# Side-chain chemistry of a minibinder against Group-specific protein

This site on Group-specific protein posed a problem of mixed chemistry: a binder had to cover hydrophobic side chains on strands and an adjoining loop while accommodating charged and polar groups nearby. The starting design, an 82-residue helical minibinder, approached it mainly through its first two helices. All structures and binding outcomes described here were computed rather than measured.

Target sequence: MFKKIGVITLLFFLLSTNAFANTNKQIEVFDCKKEMVVQKQSLDSAIQKEAVQYAKSITGPFKNLNVVPKDGHMIKIPLSKPVPITNQWLHTTIDEVLILLPLNEKPYIMLYDDENNPHFYYVKGDPKGLLKQMNVKIN

Starting binder sequence: MSESGPRNWATEVLGSLILSTVEEDEEIAFELLMELFRRARRRISEEEARRLARRLKRFLRENPDAKEEGMEIILEALREAQ

Every substitution was made in the binder, and each variant was built on and compared with the running best.

## 1. p.Leu32His

With p.Leu32His, the binder's predicted hold on the target was essentially unchanged. In helix 2, leucine had only grazed target Leu65, whereas histidine rested against it. The closer contact brought no evident benefit, and the starting design remained the running best.

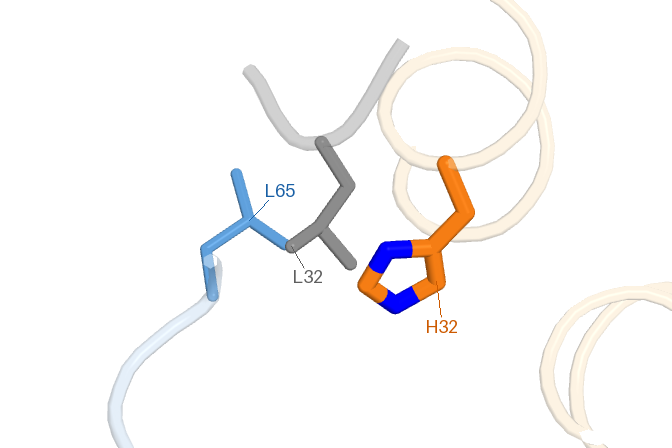
The p.Leu32His substitution beside target Leu65, with the old side chain gray, the new one orange and target residues blue. The close-ups each come from a single predicted structure, whose polar contacts are dashed; the discussion ignores those that don't recur across predictions.

## 2. p.Asn8Ser and p.Ser20Thr

The model suggested that p.Asn8Ser with p.Ser20Thr left affinity about where it was. Loop position 8 stayed marginal to the interface. In helix 1, Thr20 kept serine's contact with target Asn117, added a hydrogen bond to it and reached target Pro118. The pair was not retained.

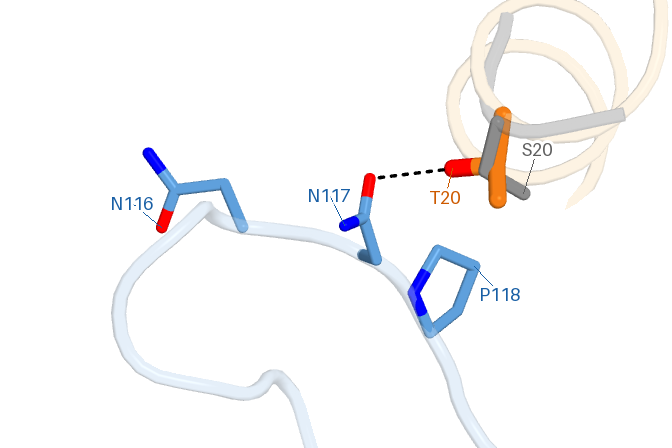
The p.Ser20Thr substitution with target Asn116, Asn117 and Pro118.

## 3. p.Leu17Lys

For p.Leu17Lys, the predicted outcome was a gain of affinity. This helix 1 leucine had touched target Val67, Pro118 and Phe120, while lysine met only Val67. Lysine can lay its hydrocarbon stem against a surface and leave its charge in water, but the reduced contacts did not explain the gain. This variant became the running best.

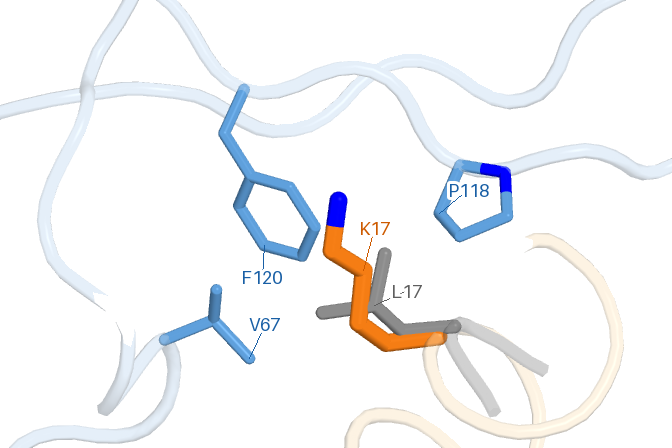
The p.Leu17Lys substitution with target Val67, Pro118 and Phe120.

## 4. p.Ser16Tyr and p.Arg39Trp

With p.Ser16Tyr and p.Arg39Trp, the modelled hold loosened greatly. Tyr16, in helix 1, lost serine's hydrogen bond to target Tyr112. In helix 2, Arg39 had formed a salt bridge with target Glu35 and hydrogen bonds to the target backbone at Cys32 and Pro69; tryptophan offered only packing in their place. The binder shifted, and either substitution could have contributed. Both were discarded.

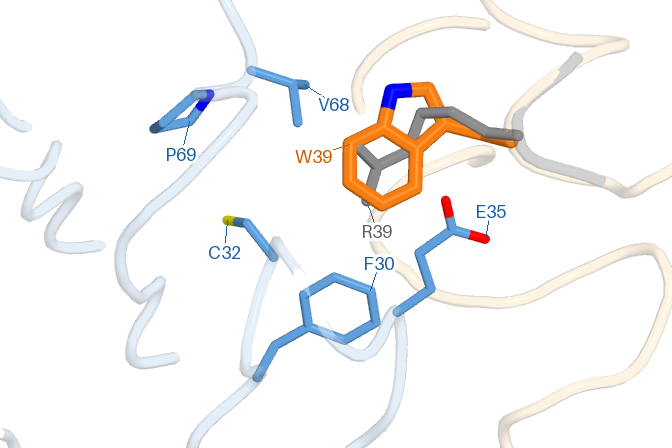
The p.Arg39Trp substitution with target Phe30, Cys32, Glu35, Val68 and Pro69, the old binder overlaid on the new pose.

## 5. p.Ala10Phe

The model indicated that p.Ala10Phe lowered affinity. Alanine in helix 1 had sat against target Phe30, and phenylalanine also reached target Val68. Meanwhile, binder Arg39 exchanged its hydrogen bond to the target backbone at Cys32 for one at Val68. The ring may have crowded the arginine, and it was not kept.

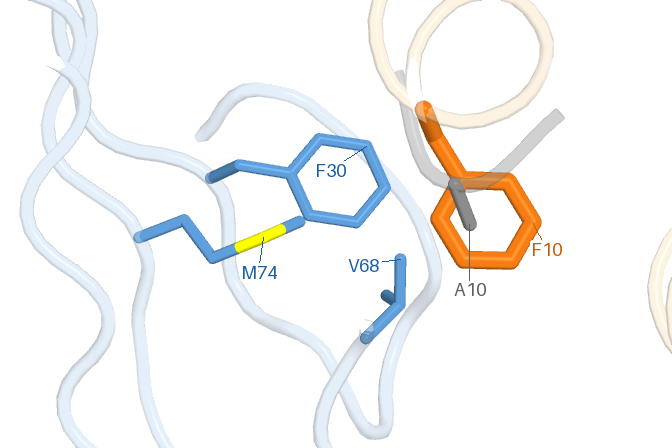
The p.Ala10Phe substitution with target Phe30, Val68 and Met74.

## 6. p.Met1Glu and p.Ile28Val

For p.Met1Glu with p.Ile28Val, the prediction was no appreciable change in affinity. Neither terminal residue engaged the target persistently. In helix 2, Val28 settled against target Leu65, which isoleucine had merely brushed, but the running best stood.

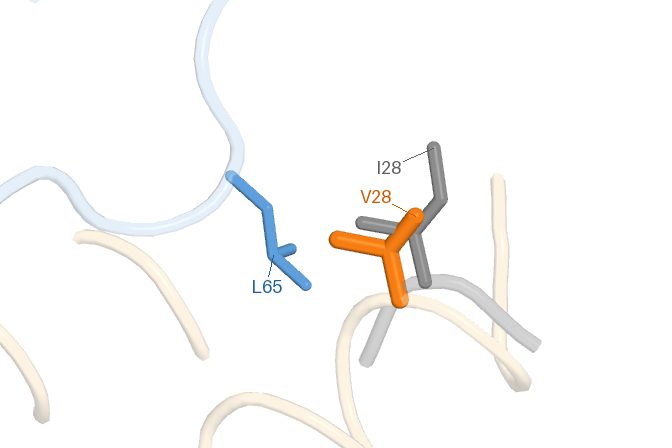
The p.Ile28Val substitution beside target Leu65.

## 7. p.Glu31Ala and p.Leu32Gln

With p.Glu31Ala and p.Leu32Gln, the predicted hold loosened. In the running best, both helix 2 residues had lain against target Leu65. Ala31 lost that contact, Gln32 hydrogen-bonded to the backbone of Leu65 instead, and the binder shifted. Poorer cover of the hydrophobic leucine was a plausible cause, and the pair was dropped.

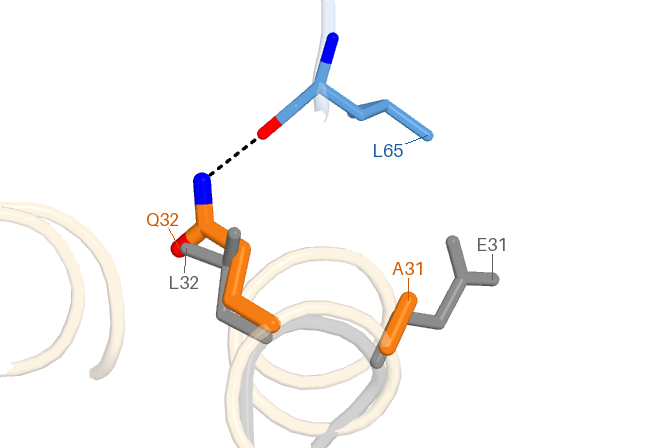
The p.Leu32Gln and p.Glu31Ala substitutions around target Leu65.

## 8. p.Leu14Arg and p.Ser16Trp

The model suggested that p.Leu14Arg with p.Ser16Trp left affinity far lower than before. Both helix 1 positions kept their target partners, Val68 for Arg14, and Tyr112 and Pro118 for Trp16. However, the binder moved, and its Arg39 lost the hydrogen bond to target Pro69. Added bulk may have displaced the helix; neither substitution was retained.

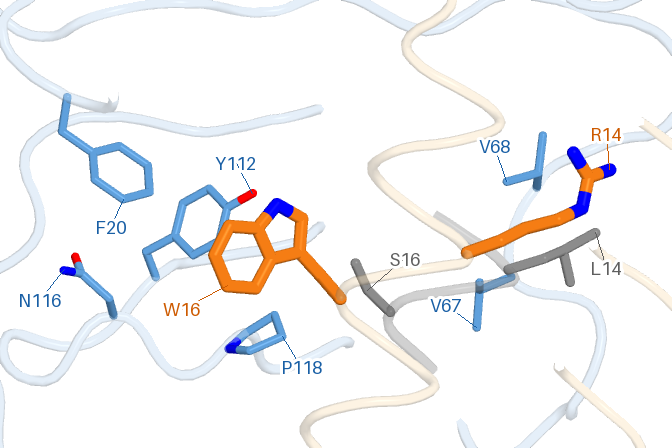
The p.Ser16Trp and p.Leu14Arg substitutions with target Phe20, Val67, Val68, Tyr112, Asn116 and Pro118.

## 9. p.Ala10Val and p.Val13Met

For p.Ala10Val with p.Val13Met, the computed affinity was about the same. In helix 1, Val10 added target Met74 to its contacts, while Met13 left target Val68, kept Phe120 and reached Leu98 and Met110. Binder Ser16 lost its hydrogen bond to target Tyr112, possibly offsetting the extra hydrophobic contact. The running best was unchanged.

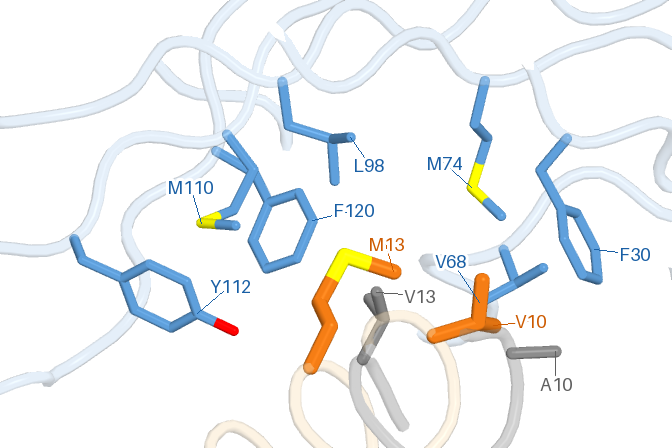
The p.Val13Met and p.Ala10Val substitutions with target Phe30, Val68, Met74, Leu98, Met110, Tyr112 and Phe120.

## 10. p.Asn8Asp and p.Leu32Arg

With p.Asn8Asp and p.Leu32Arg, the predicted hold weakened sharply. Asn8 had made no lasting contact, and Leu32 had leaned on target Leu65. The variant could not be placed reliably on the target, so the effect of either new charge remained unresolved. Both were discarded.

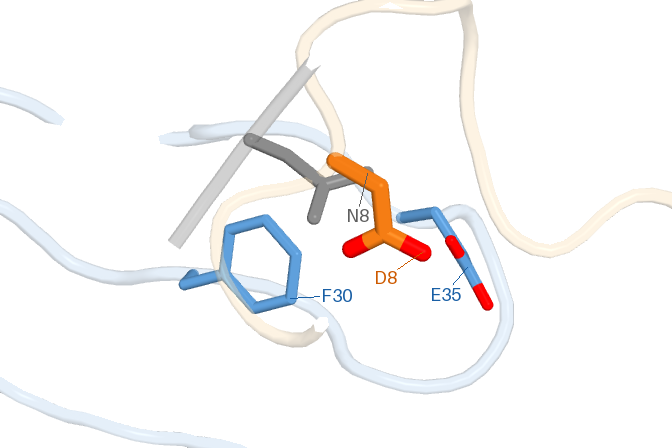
The p.Asn8Asp substitution with target Phe30 and Glu35, the variant overlaid on the earlier design's pose.

## 11. p.Ile28Ala and p.Glu31Gln

The model indicated that p.Ile28Ala with p.Glu31Gln raised affinity. Ala28 skimmed target Leu65 as isoleucine had, and Gln31 preserved glutamate's contact with it. A neutral amide may suit that hydrophobic neighbour better than a carboxylate, although neither substitution was tested alone. Despite binder Arg38 coming close to the like-charged target Lys70, this became the running best.

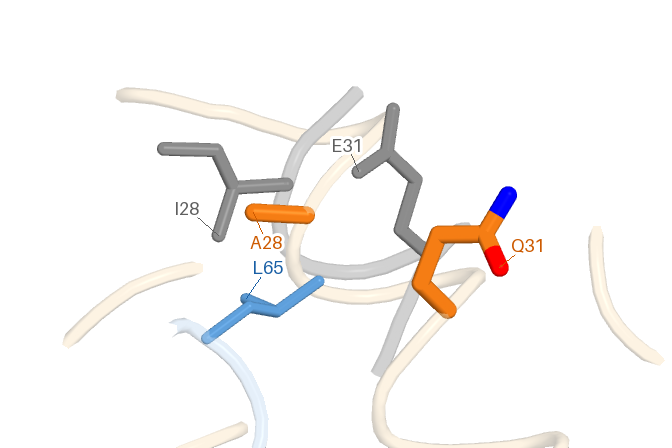
The p.Glu31Gln and p.Ile28Ala substitutions around target Leu65.

## 12. p.Arg39His

For p.Arg39His, the predicted outcome was a loss of affinity. Histidine, shorter and mostly neutral, made only glancing contact with target Glu35, Val68 and Pro69. Binder Arg41 formed a salt bridge to Glu35 instead, but apparently could not compensate for the lost bridge and backbone hydrogen bonds. Arg39 was kept.

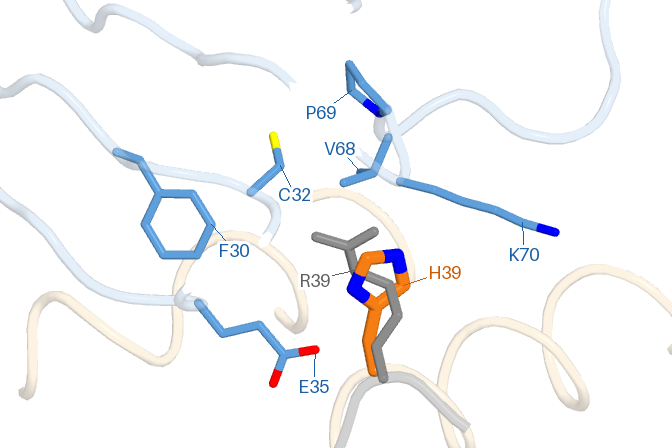
The p.Arg39His substitution with target Phe30, Cys32, Glu35, Val68, Pro69 and Lys70.

## 13. p.Arg39Phe

With p.Arg39Phe, the modelled hold loosened. The ring lay against target Phe30, Glu35 and Val68, and the binder shifted. Phenylalanine has neither a charge nor a side-chain hydrogen-bond donor, so packing seemed an inadequate replacement for arginine's polar interactions. The substitution was rejected.

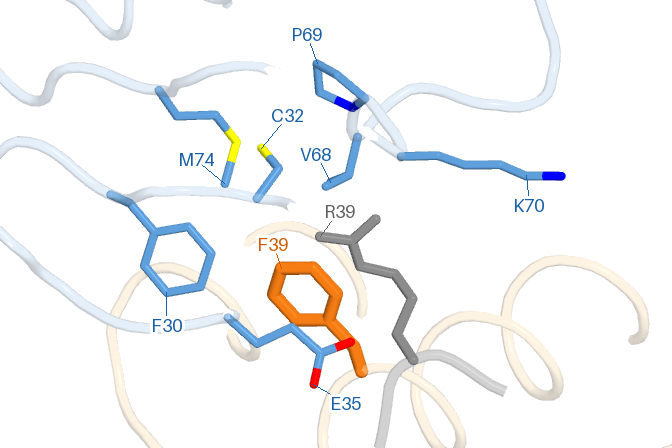
The p.Arg39Phe substitution with target Phe30, Cys32, Glu35, Val68, Pro69, Lys70 and Met74.

## 14. p.Ser16Tyr and p.Lys17Val

The model suggested that p.Ser16Tyr with p.Lys17Val reduced affinity. Tyr16 kept serine's contact with target Pro118, reached target Asn116 and hydrogen-bonded to target Thr9. Val17 added target Pro118 and Phe120 to lysine's Val67 contact. Yet the binder shifted and its Val13 left Phe120, perhaps again reflecting bulk at position 16. The pair was dropped.

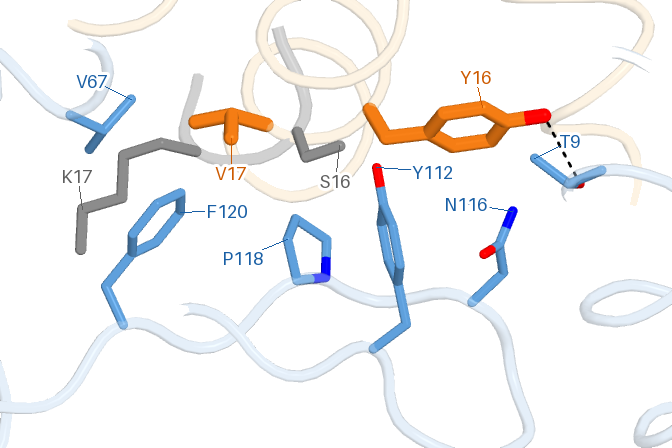
The p.Ser16Tyr and p.Lys17Val substitutions with target Thr9, Val67, Tyr112, Asn116, Pro118 and Phe120.

## 15. p.Asn8Gln and p.Glu12Ile

For p.Asn8Gln with p.Glu12Ile, the prediction was a large loss of affinity. Gln8 lacked asparagine's faint contacts with target Phe30 and Glu35. In helix 1, Glu12 had brushed target Tyr112, while isoleucine also grazed Val68, Leu98 and Met110. The binder adopted a different pose, which such light contacts did not explain. Neither substitution was kept.

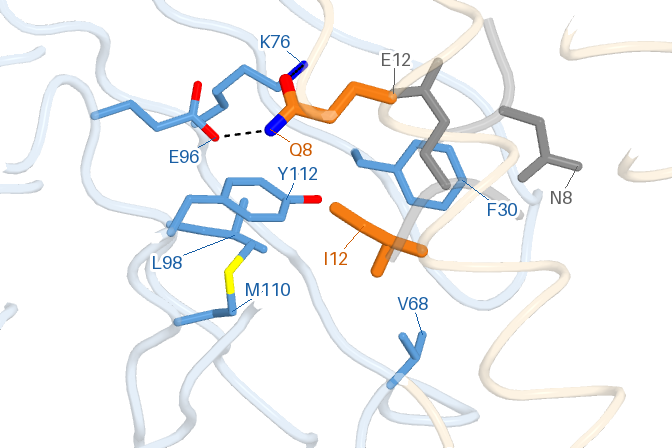
The p.Glu12Ile and p.Asn8Gln substitutions with target Phe30, Val68, Lys76, Glu96, Leu98, Met110 and Tyr112.

## 16. p.Val13Tyr and p.Arg39Glu

With p.Val13Tyr and p.Arg39Glu, the predicted hold loosened greatly. No dependable pose emerged. Glu39 might have repelled target Glu35, arginine's former partner, and Tyr13 might have been too large for valine's place between target Val68 and Phe120. Both were discarded.

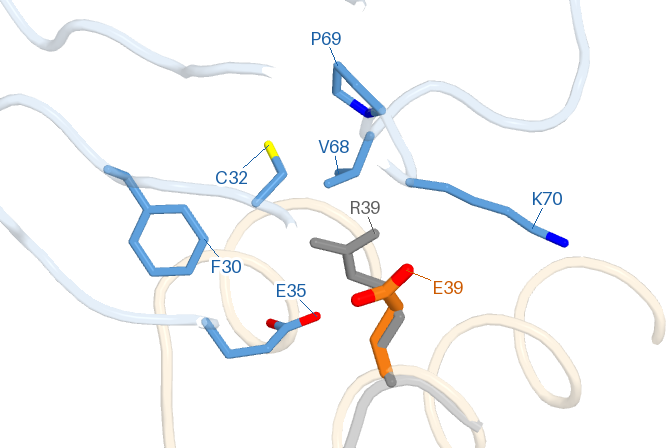
The p.Arg39Glu substitution with target Phe30, Cys32, Glu35, Val68, Pro69 and Lys70, the variant overlaid on the earlier design's pose.

## 17. p.Trp9Met and p.Glu23Leu

The model indicated that p.Trp9Met with p.Glu23Leu increased affinity. In helix 1, Met9 kept tryptophan's contacts with target Glu28, Phe30, Met74 and Lys76, but lost those with Val37, Ile75 and Leu98 and the hydrogen bond to Glu28. Position 23 had no persistent contact before or after. Binder Glu3 gained a salt bridge to target Lys40, and binder Asn8 settled against Phe30. The slimmer methionine may have let this loop approach, although the substitutions were not separated. Both were carried forward.

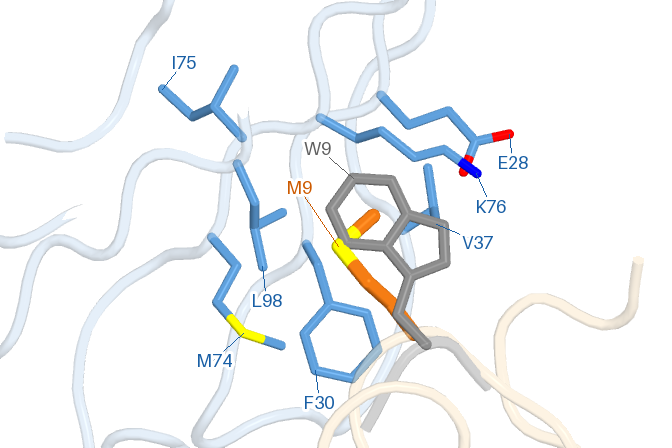
The p.Trp9Met substitution with target Glu28, Phe30, Val37, Met74, Ile75, Lys76 and Leu98.

## What the predictions favored

Variant 17 was the best overall, combining p.Trp9Met, p.Leu17Lys, p.Glu23Leu, p.Ile28Ala and p.Glu31Gln. Its predicted binding was far stronger than that of the starting design, and its interface was modelled with confidence.

Final binder sequence: MSESGPRNMATEVLGSKILSTVLEDEEAAFQLLMELFRRARRRISEEEARRLARRLKRFLRENPDAKEEGMEIILEALREAQ

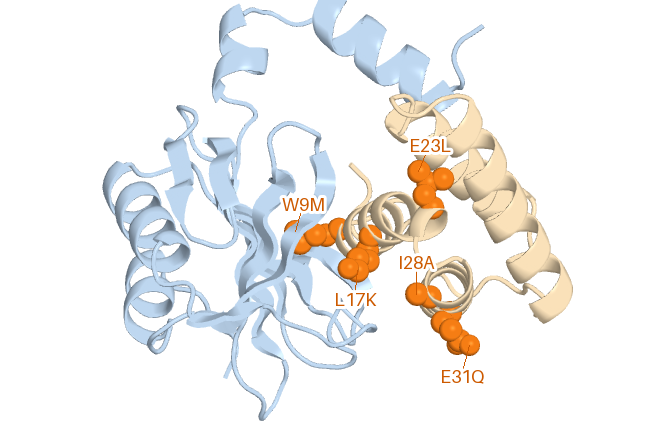
The final complex, with the target pale blue, the binder pale orange and side chains differing from the start as orange spheres.

The predictions favored modestly sized hydrophobic side chains along helix 1: binder Met9 and Ala10 over target Phe30, Val13 between target Val68 and Phe120, and Leu14 against Val68. Lysine was preferred to leucine at binder position 17, beside target Val67. Small polar residues served at binder positions 16 and 20, facing target Tyr112, Asn117 and Pro118.

In helix 2, the clearest preference was for binder Arg39, whose charge and hydrogen-bond donors matched target Glu35 and the nearby backbone. Uncharged binder Gln31 and Leu32 covered target Leu65. Binder Glu3 and Lys67 added polar links to target Lys40 and Asn117, respectively.

The predictions disfavored replacing Arg39 and placing phenylalanine at binder position 10. Aromatic residues at binder positions 13 and 16 also accompanied predicted losses, though always alongside another substitution. More extensive contact was not in itself a reliable sign of higher predicted affinity.